# Mutating a nanobody against a Roseivirga prolyl isomerase

The target is a peptidyl-prolyl cis-trans isomerase from an unclassified Roseivirga.

Target sequence: MKKLIFLAVIALVCSCNNSDEEPYDPVAQLQIDLGLIDAHLSDNGQTVQIHPSGIRYSVNNTGNGDFPINGDSVTTQYDIYTLSGRLIDTTNEDLARANGIYSASRSYGPFKYLLGTGTVIEGYEIGTSLLNVGAEGTFYVPSTLAYRNTPAFGLERNEILRIRIDVLEIF

Starting nanobody, numbered sequentially: QVQLVESGGGLVQAGGSLRLSCAASGIINQIKYMAWYRQDPGKQRALVARIDSDGGIKYDDSVKGRFTISRDNAKNTVHLQMNSLKPEDTAVYYCNARLWLRRDDYWGQGTQVTVSS

All structures and binding changes here are computed predictions, not laboratory measurements.

## Leucine in place of Tyr33

The starting binder has no reliable pose, so the partners of its CDR1 residue Tyr33 are unknown. Leucine leaves predicted affinity about level. It rests against target Phe153 without evident benefit, and the starting design remains the incumbent.

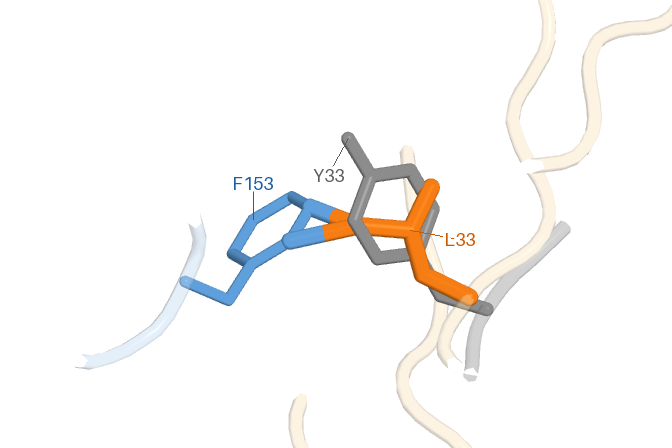
Leucine (orange) in place of Tyr33 (gray), with target Phe153 (blue). Each close-up shows one of several predicted models, with close polar atoms joined by dashes; the text follows the consensus of the predictions, so the two can differ.

## Arginine in place of Gln30

Gln30, also in CDR1, likewise has no assignable partners. As far as predicted binding goes, arginine is highly beneficial, and this mutant becomes the incumbent. Its side chain hydrogen-bonds to the backbone of target Ile88, its own backbone bonds to Asp89, and it packs against Asp89 and Ile101. A long side chain tipped with hydrogen-bond donors probably anchors the loop.

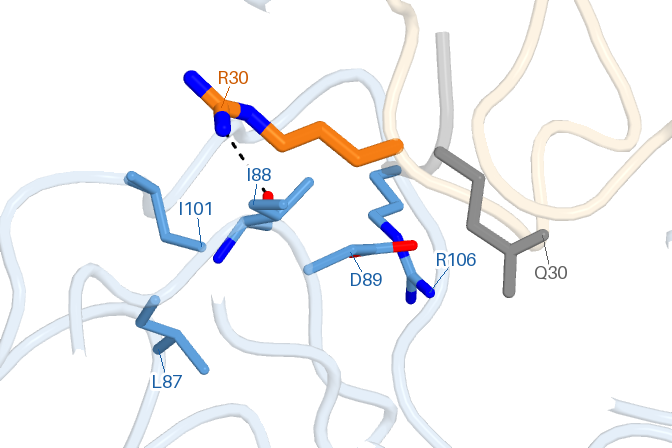
Arginine in place of Gln30, overlaid in the new pose, with target Ile88, Asp89 and Ile101.

## Tyrosine in place of Arg30

Arg30 engages target Ile88, Asp89 and Ile101. The binder bearing tyrosine is predicted to stick far worse than the incumbent. No dependable pose emerges, perhaps because a rigid ring cannot reproduce arginine's bonding geometry.

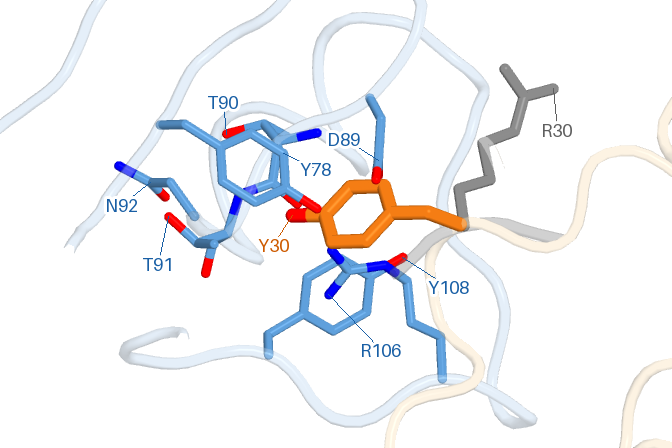
Tyrosine in place of Arg30, overlaid on the earlier pose, with target Tyr78, Asp89 and Arg106.

## Arginine in place of Asn29, serine in place of Leu101

Asn29 hydrogen-bonds to target Tyr78 and touches Phe111. In CDR3, Leu101 nestles among target Tyr78, Ile80, Phe111, Val120, Ile121 and Tyr124. Taken together, the mutations appear to disfavor modelled binding strongly. In a different pose, Arg29 bonds to the target backbone from Gly118 to Val120, and Ser101 to that of Gly118. Losing leucine's hydrophobic bulk is a plausible cause, though neither mutation is isolated.

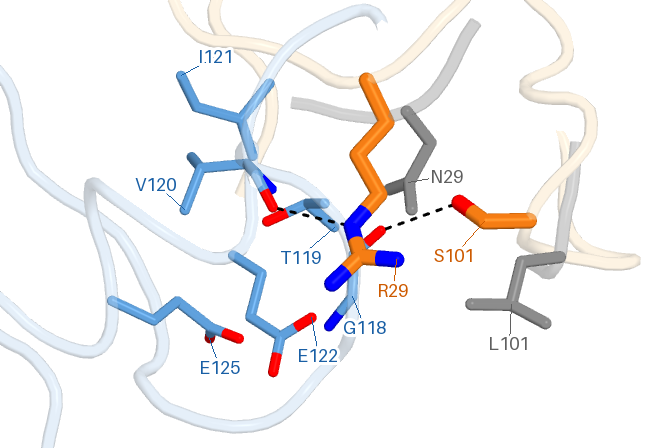
Arginine and serine in place of Asn29 and Leu101, overlaid in the new pose, with target Gly118 through Glu122.

## Glycine in place of Arg98, aspartate in place of Arg103

In CDR3, Arg98 grazes target Tyr147, while Arg103 lies along target Gly118 through Ile121. The computed verdict is a severely impaired binder, with no trustworthy pose. Glycine may loosen the loop, or aspartate may suit its largely nonpolar neighbors poorly.

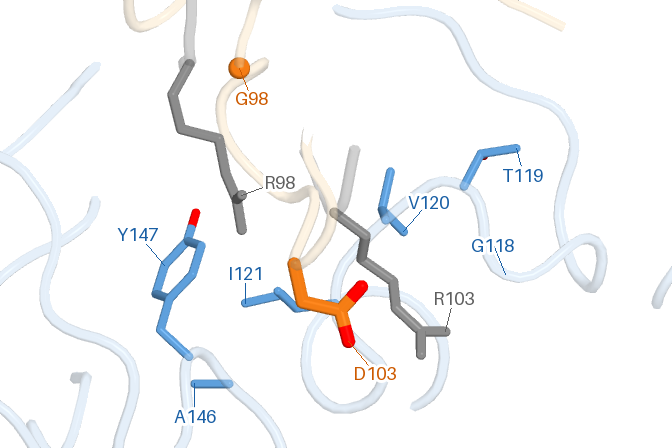
Glycine and aspartate in place of Arg98 and Arg103, with target Gly118 through Ile121 and Tyr147.

## Leucine in place of Arg30, histidine in place of Arg98

Arg30 bonds to target Ile88 and Asp89, whereas Arg98 only brushes Tyr147. This mutant shows a large loss of predicted affinity and cannot be placed reliably. Leucine's side chain cannot hydrogen-bond, a likely cost, although histidine may contribute.

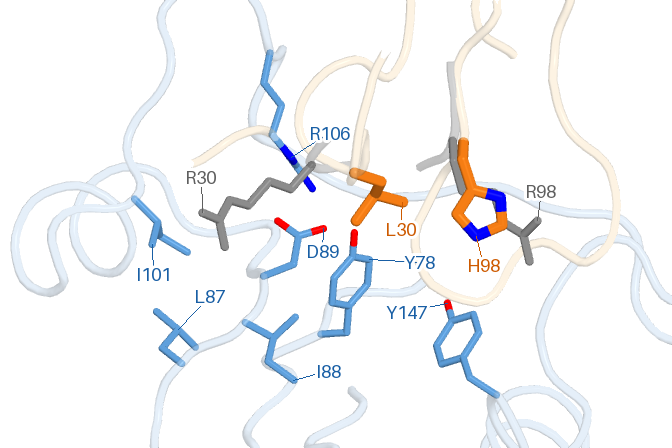
Leucine and histidine in place of Arg30 and Arg98, overlaid on the earlier pose, with target Ile88, Asp89 and Tyr147.

## Leucine in place of Arg102

Arg102 in CDR3 leans on target Phe111. For predicted binding, leucine is detrimental. It meets target Thr119 and Val120 instead, and the pose shifts, costing binder Ile27 and Ile28 their backbone bonds to target Ser107 and Arg106. The contacts gained apparently fail to compensate.

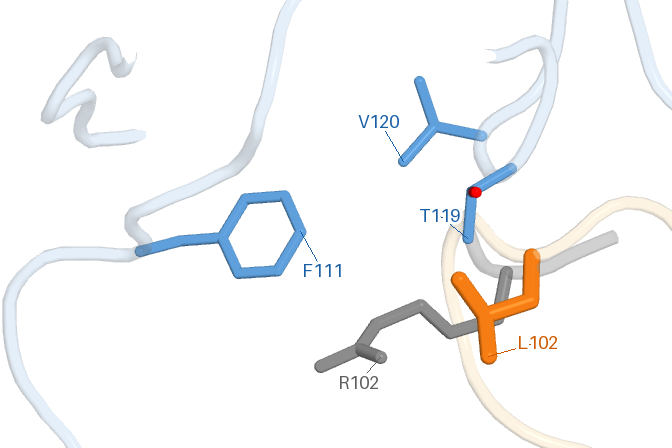
Leucine in place of Arg102, with target Phe111, Thr119 and Val120.

## Valine in place of Ile27

Ile27 in CDR1 touches target Arg106 and pairs backbones with Ser107. The binder bearing valine is expected to stick about as well as the incumbent, which stays. The Arg106 contact goes but the backbone bond survives, suggesting that this packing matters little.

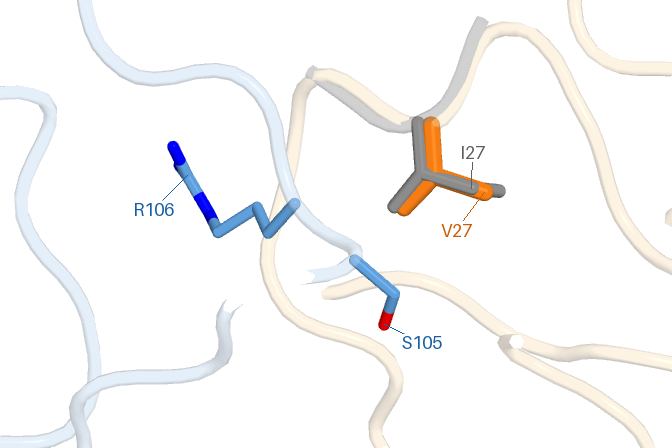
Valine in place of Ile27, with target Ser105 and Arg106.

## Tryptophan in place of Arg30

Arg30 reaches the backbone of target Ile88 while lying against Asp89 and Ile101. Taken on its own, tryptophan appears to disfavor predicted binding greatly. No convincing pose remains, and the broad indole probably cannot follow arginine's slender path.

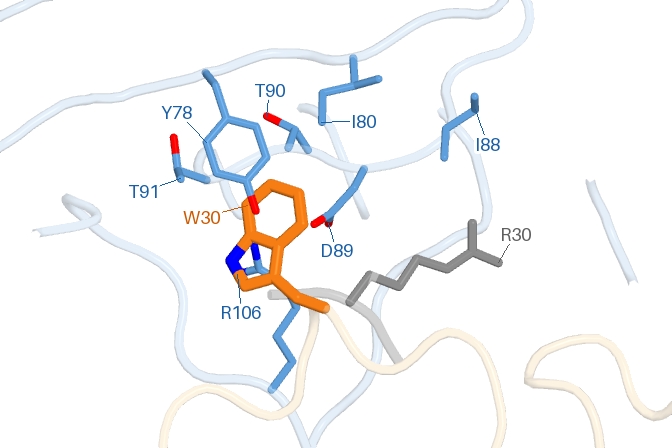
Tryptophan in place of Arg30, overlaid on the earlier pose, with target Tyr78, Ile88 and Asp89.

## Lysine in place of Ile28

Ile28 in CDR1 contacts target Phe111 and bonds through its backbone to Arg106. The predicted verdict is an improved binder, which becomes the incumbent. Lys28 keeps only the backbone bond. Elsewhere, binder Leu47 meets target Phe153, and the backbone of binder Asn73 bonds to target Ser105. Lysine's own contacts do not explain the gain.

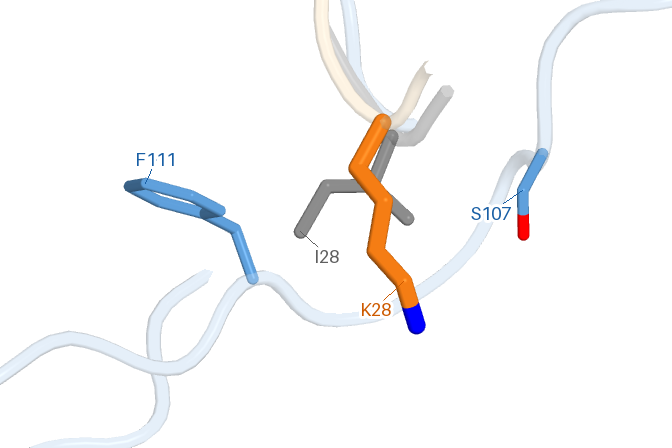
Lysine in place of Ile28, with target Ser107 and Phe111.

## Glutamine in place of Arg103

Arg103 now pairs backbones with target Thr119 and touches Val120. Glutamine gives rough parity in predicted affinity and is not kept. It adds packing on target Thr119 and Ile121 and a bond to the Val120 backbone, gains possibly offset by contacts lost elsewhere with target Phe153 and Ser105.

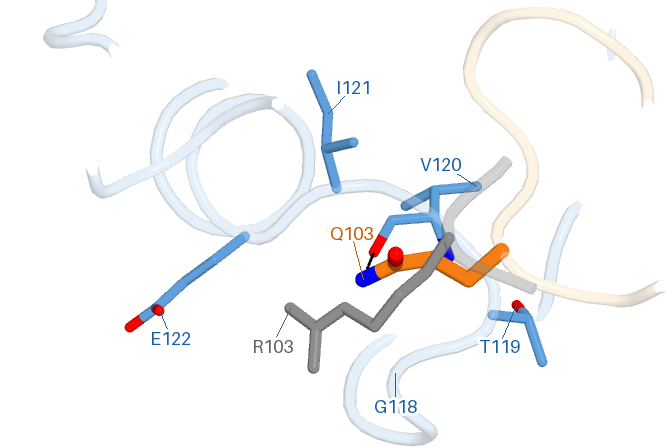
Glutamine in place of Arg103, with target Thr119, Val120 and Ile121.

## Glutamate in place of Leu101

Leu101 occupies the target's cluster of aromatic and aliphatic residues, its backbone bonding to Ile121 and Tyr147. As far as modelled binding goes, glutamate is severely detrimental. The pose becomes uncertain, probably because burying a carboxylate in these oily surroundings is costly.

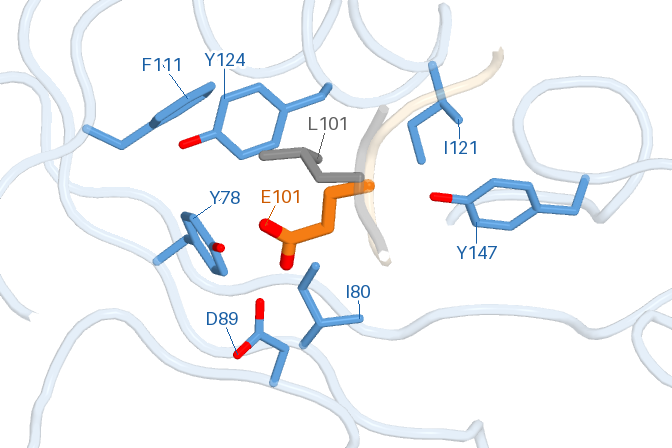
Glutamate in place of Leu101, overlaid on the earlier pose, with target Tyr78, Ile80, Phe111 and Tyr124.

## Isoleucine in place of Lys28, asparagine in place of Arg30

Lys28 bonds through its backbone to target Arg106, and Arg30 holds target Ile88, Asp89 and Ile101. The binder bearing both mutations is predicted to stick far worse than the incumbent. In a shifted pose, Ile28 has no lasting partner, Asn30 touches target Phe111, and binder Asn29 loses target Tyr78. Because an earlier incumbent tolerates Ile28, losing arginine is probably the larger cost.

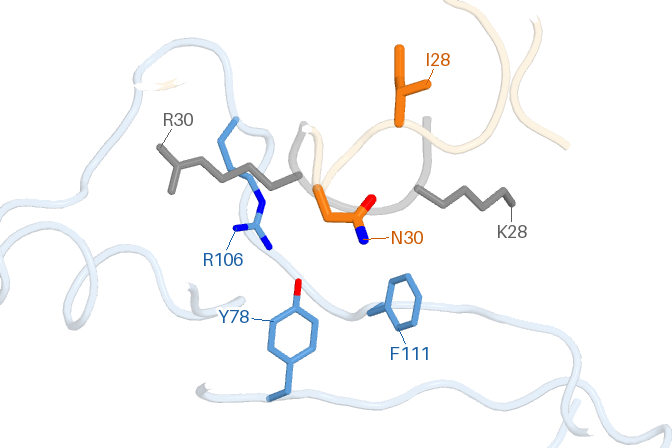
Isoleucine and asparagine in place of Lys28 and Arg30, overlaid in the new pose, with target Tyr78, Arg106 and Phe111.

## Methionine in place of Lys32, leucine in place of Arg103

Lys32 in CDR1 skims target Tyr147 and Leu155, while Arg103 contacts target Thr119 and Val120. Taken together, the mutations appear to favor predicted binding, and both enter the incumbent. Met32 packs against target Tyr147 and Phe153. Leu103 keeps the backbone bond and covers target Thr119, Val120 and Ile121. Nonpolar side chains plausibly suit these patches better than charged ones, but neither mutation can be credited alone.

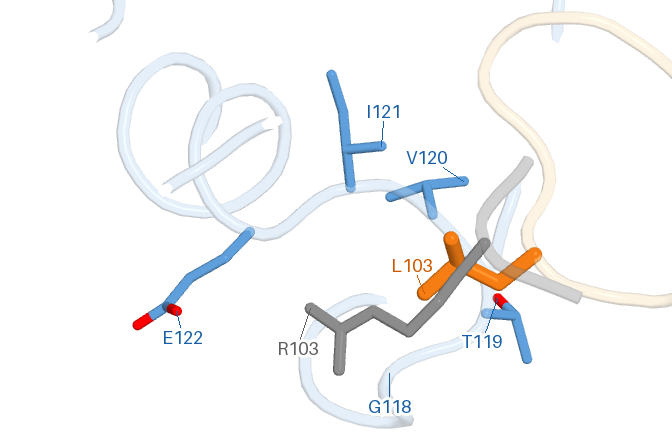
Leucine in place of Arg103, with target Thr119, Val120 and Ile121.

## Histidine in place of Arg30

Arg30 still engages target Ile88, Asp89 and Ile101. The computed verdict on histidine is a greatly impaired binder. His30 retains the Asp89 contacts but loses the other two partners, and binder Trp100 parts from target Asp89. Histidine seems too short to do arginine's job.

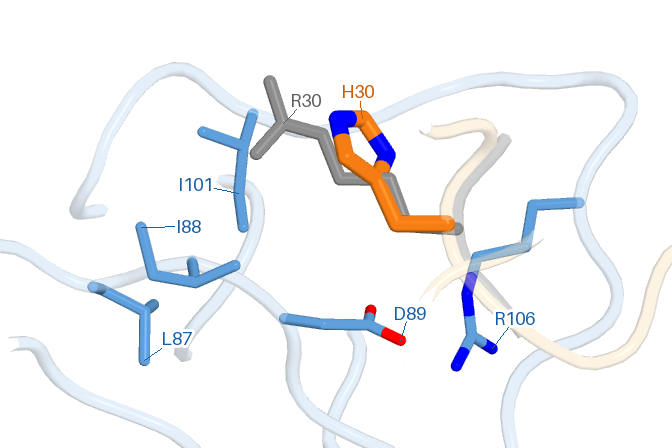
Histidine in place of Arg30, with target Ile88, Asp89 and Ile101.

## What the target wants from a binder

The best design carries lysine in place of Ile28, arginine in place of Gln30, methionine in place of Lys32 and leucine in place of Arg103. It is predicted to bind far better than the start, with moderate confidence in its interface.

Final sequence: QVQLVESGGGLVQAGGSLRLSCAASGIKNRIMYMAWYRQDPGKQRALVARIDSDGGIKYDDSVKGRFTISRDNAKNTVHLQMNSLKPEDTAVYYCNARLWLRLDDYWGQGTQVTVSS

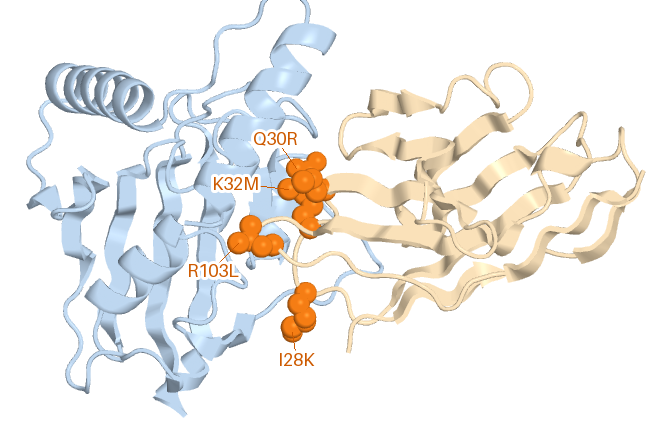
The final complex, with the target pale blue, the binder pale orange and the mutated side chains as orange spheres.

The predictions favor two anchors on the binder: arginine at 30, reaching the backbone of target Ile88, and leucine at 101, filling the hydrophobic cluster. They also favor lysine at 28, arginine over leucine at 102, and the nonpolar pair Met32 and Leu103. Position 27 accepts isoleucine or valine. Binder Trp100 packs broadly and framework Asn76 bonds to target Ser103 and Ser105, though neither is tested by mutation.

The predictions disfavor rings or shorter side chains at 30 and a negative charge at 101. Arg29 with Ser101, and Gly98 with Asp103, also fare badly, though only the pairs are assessed.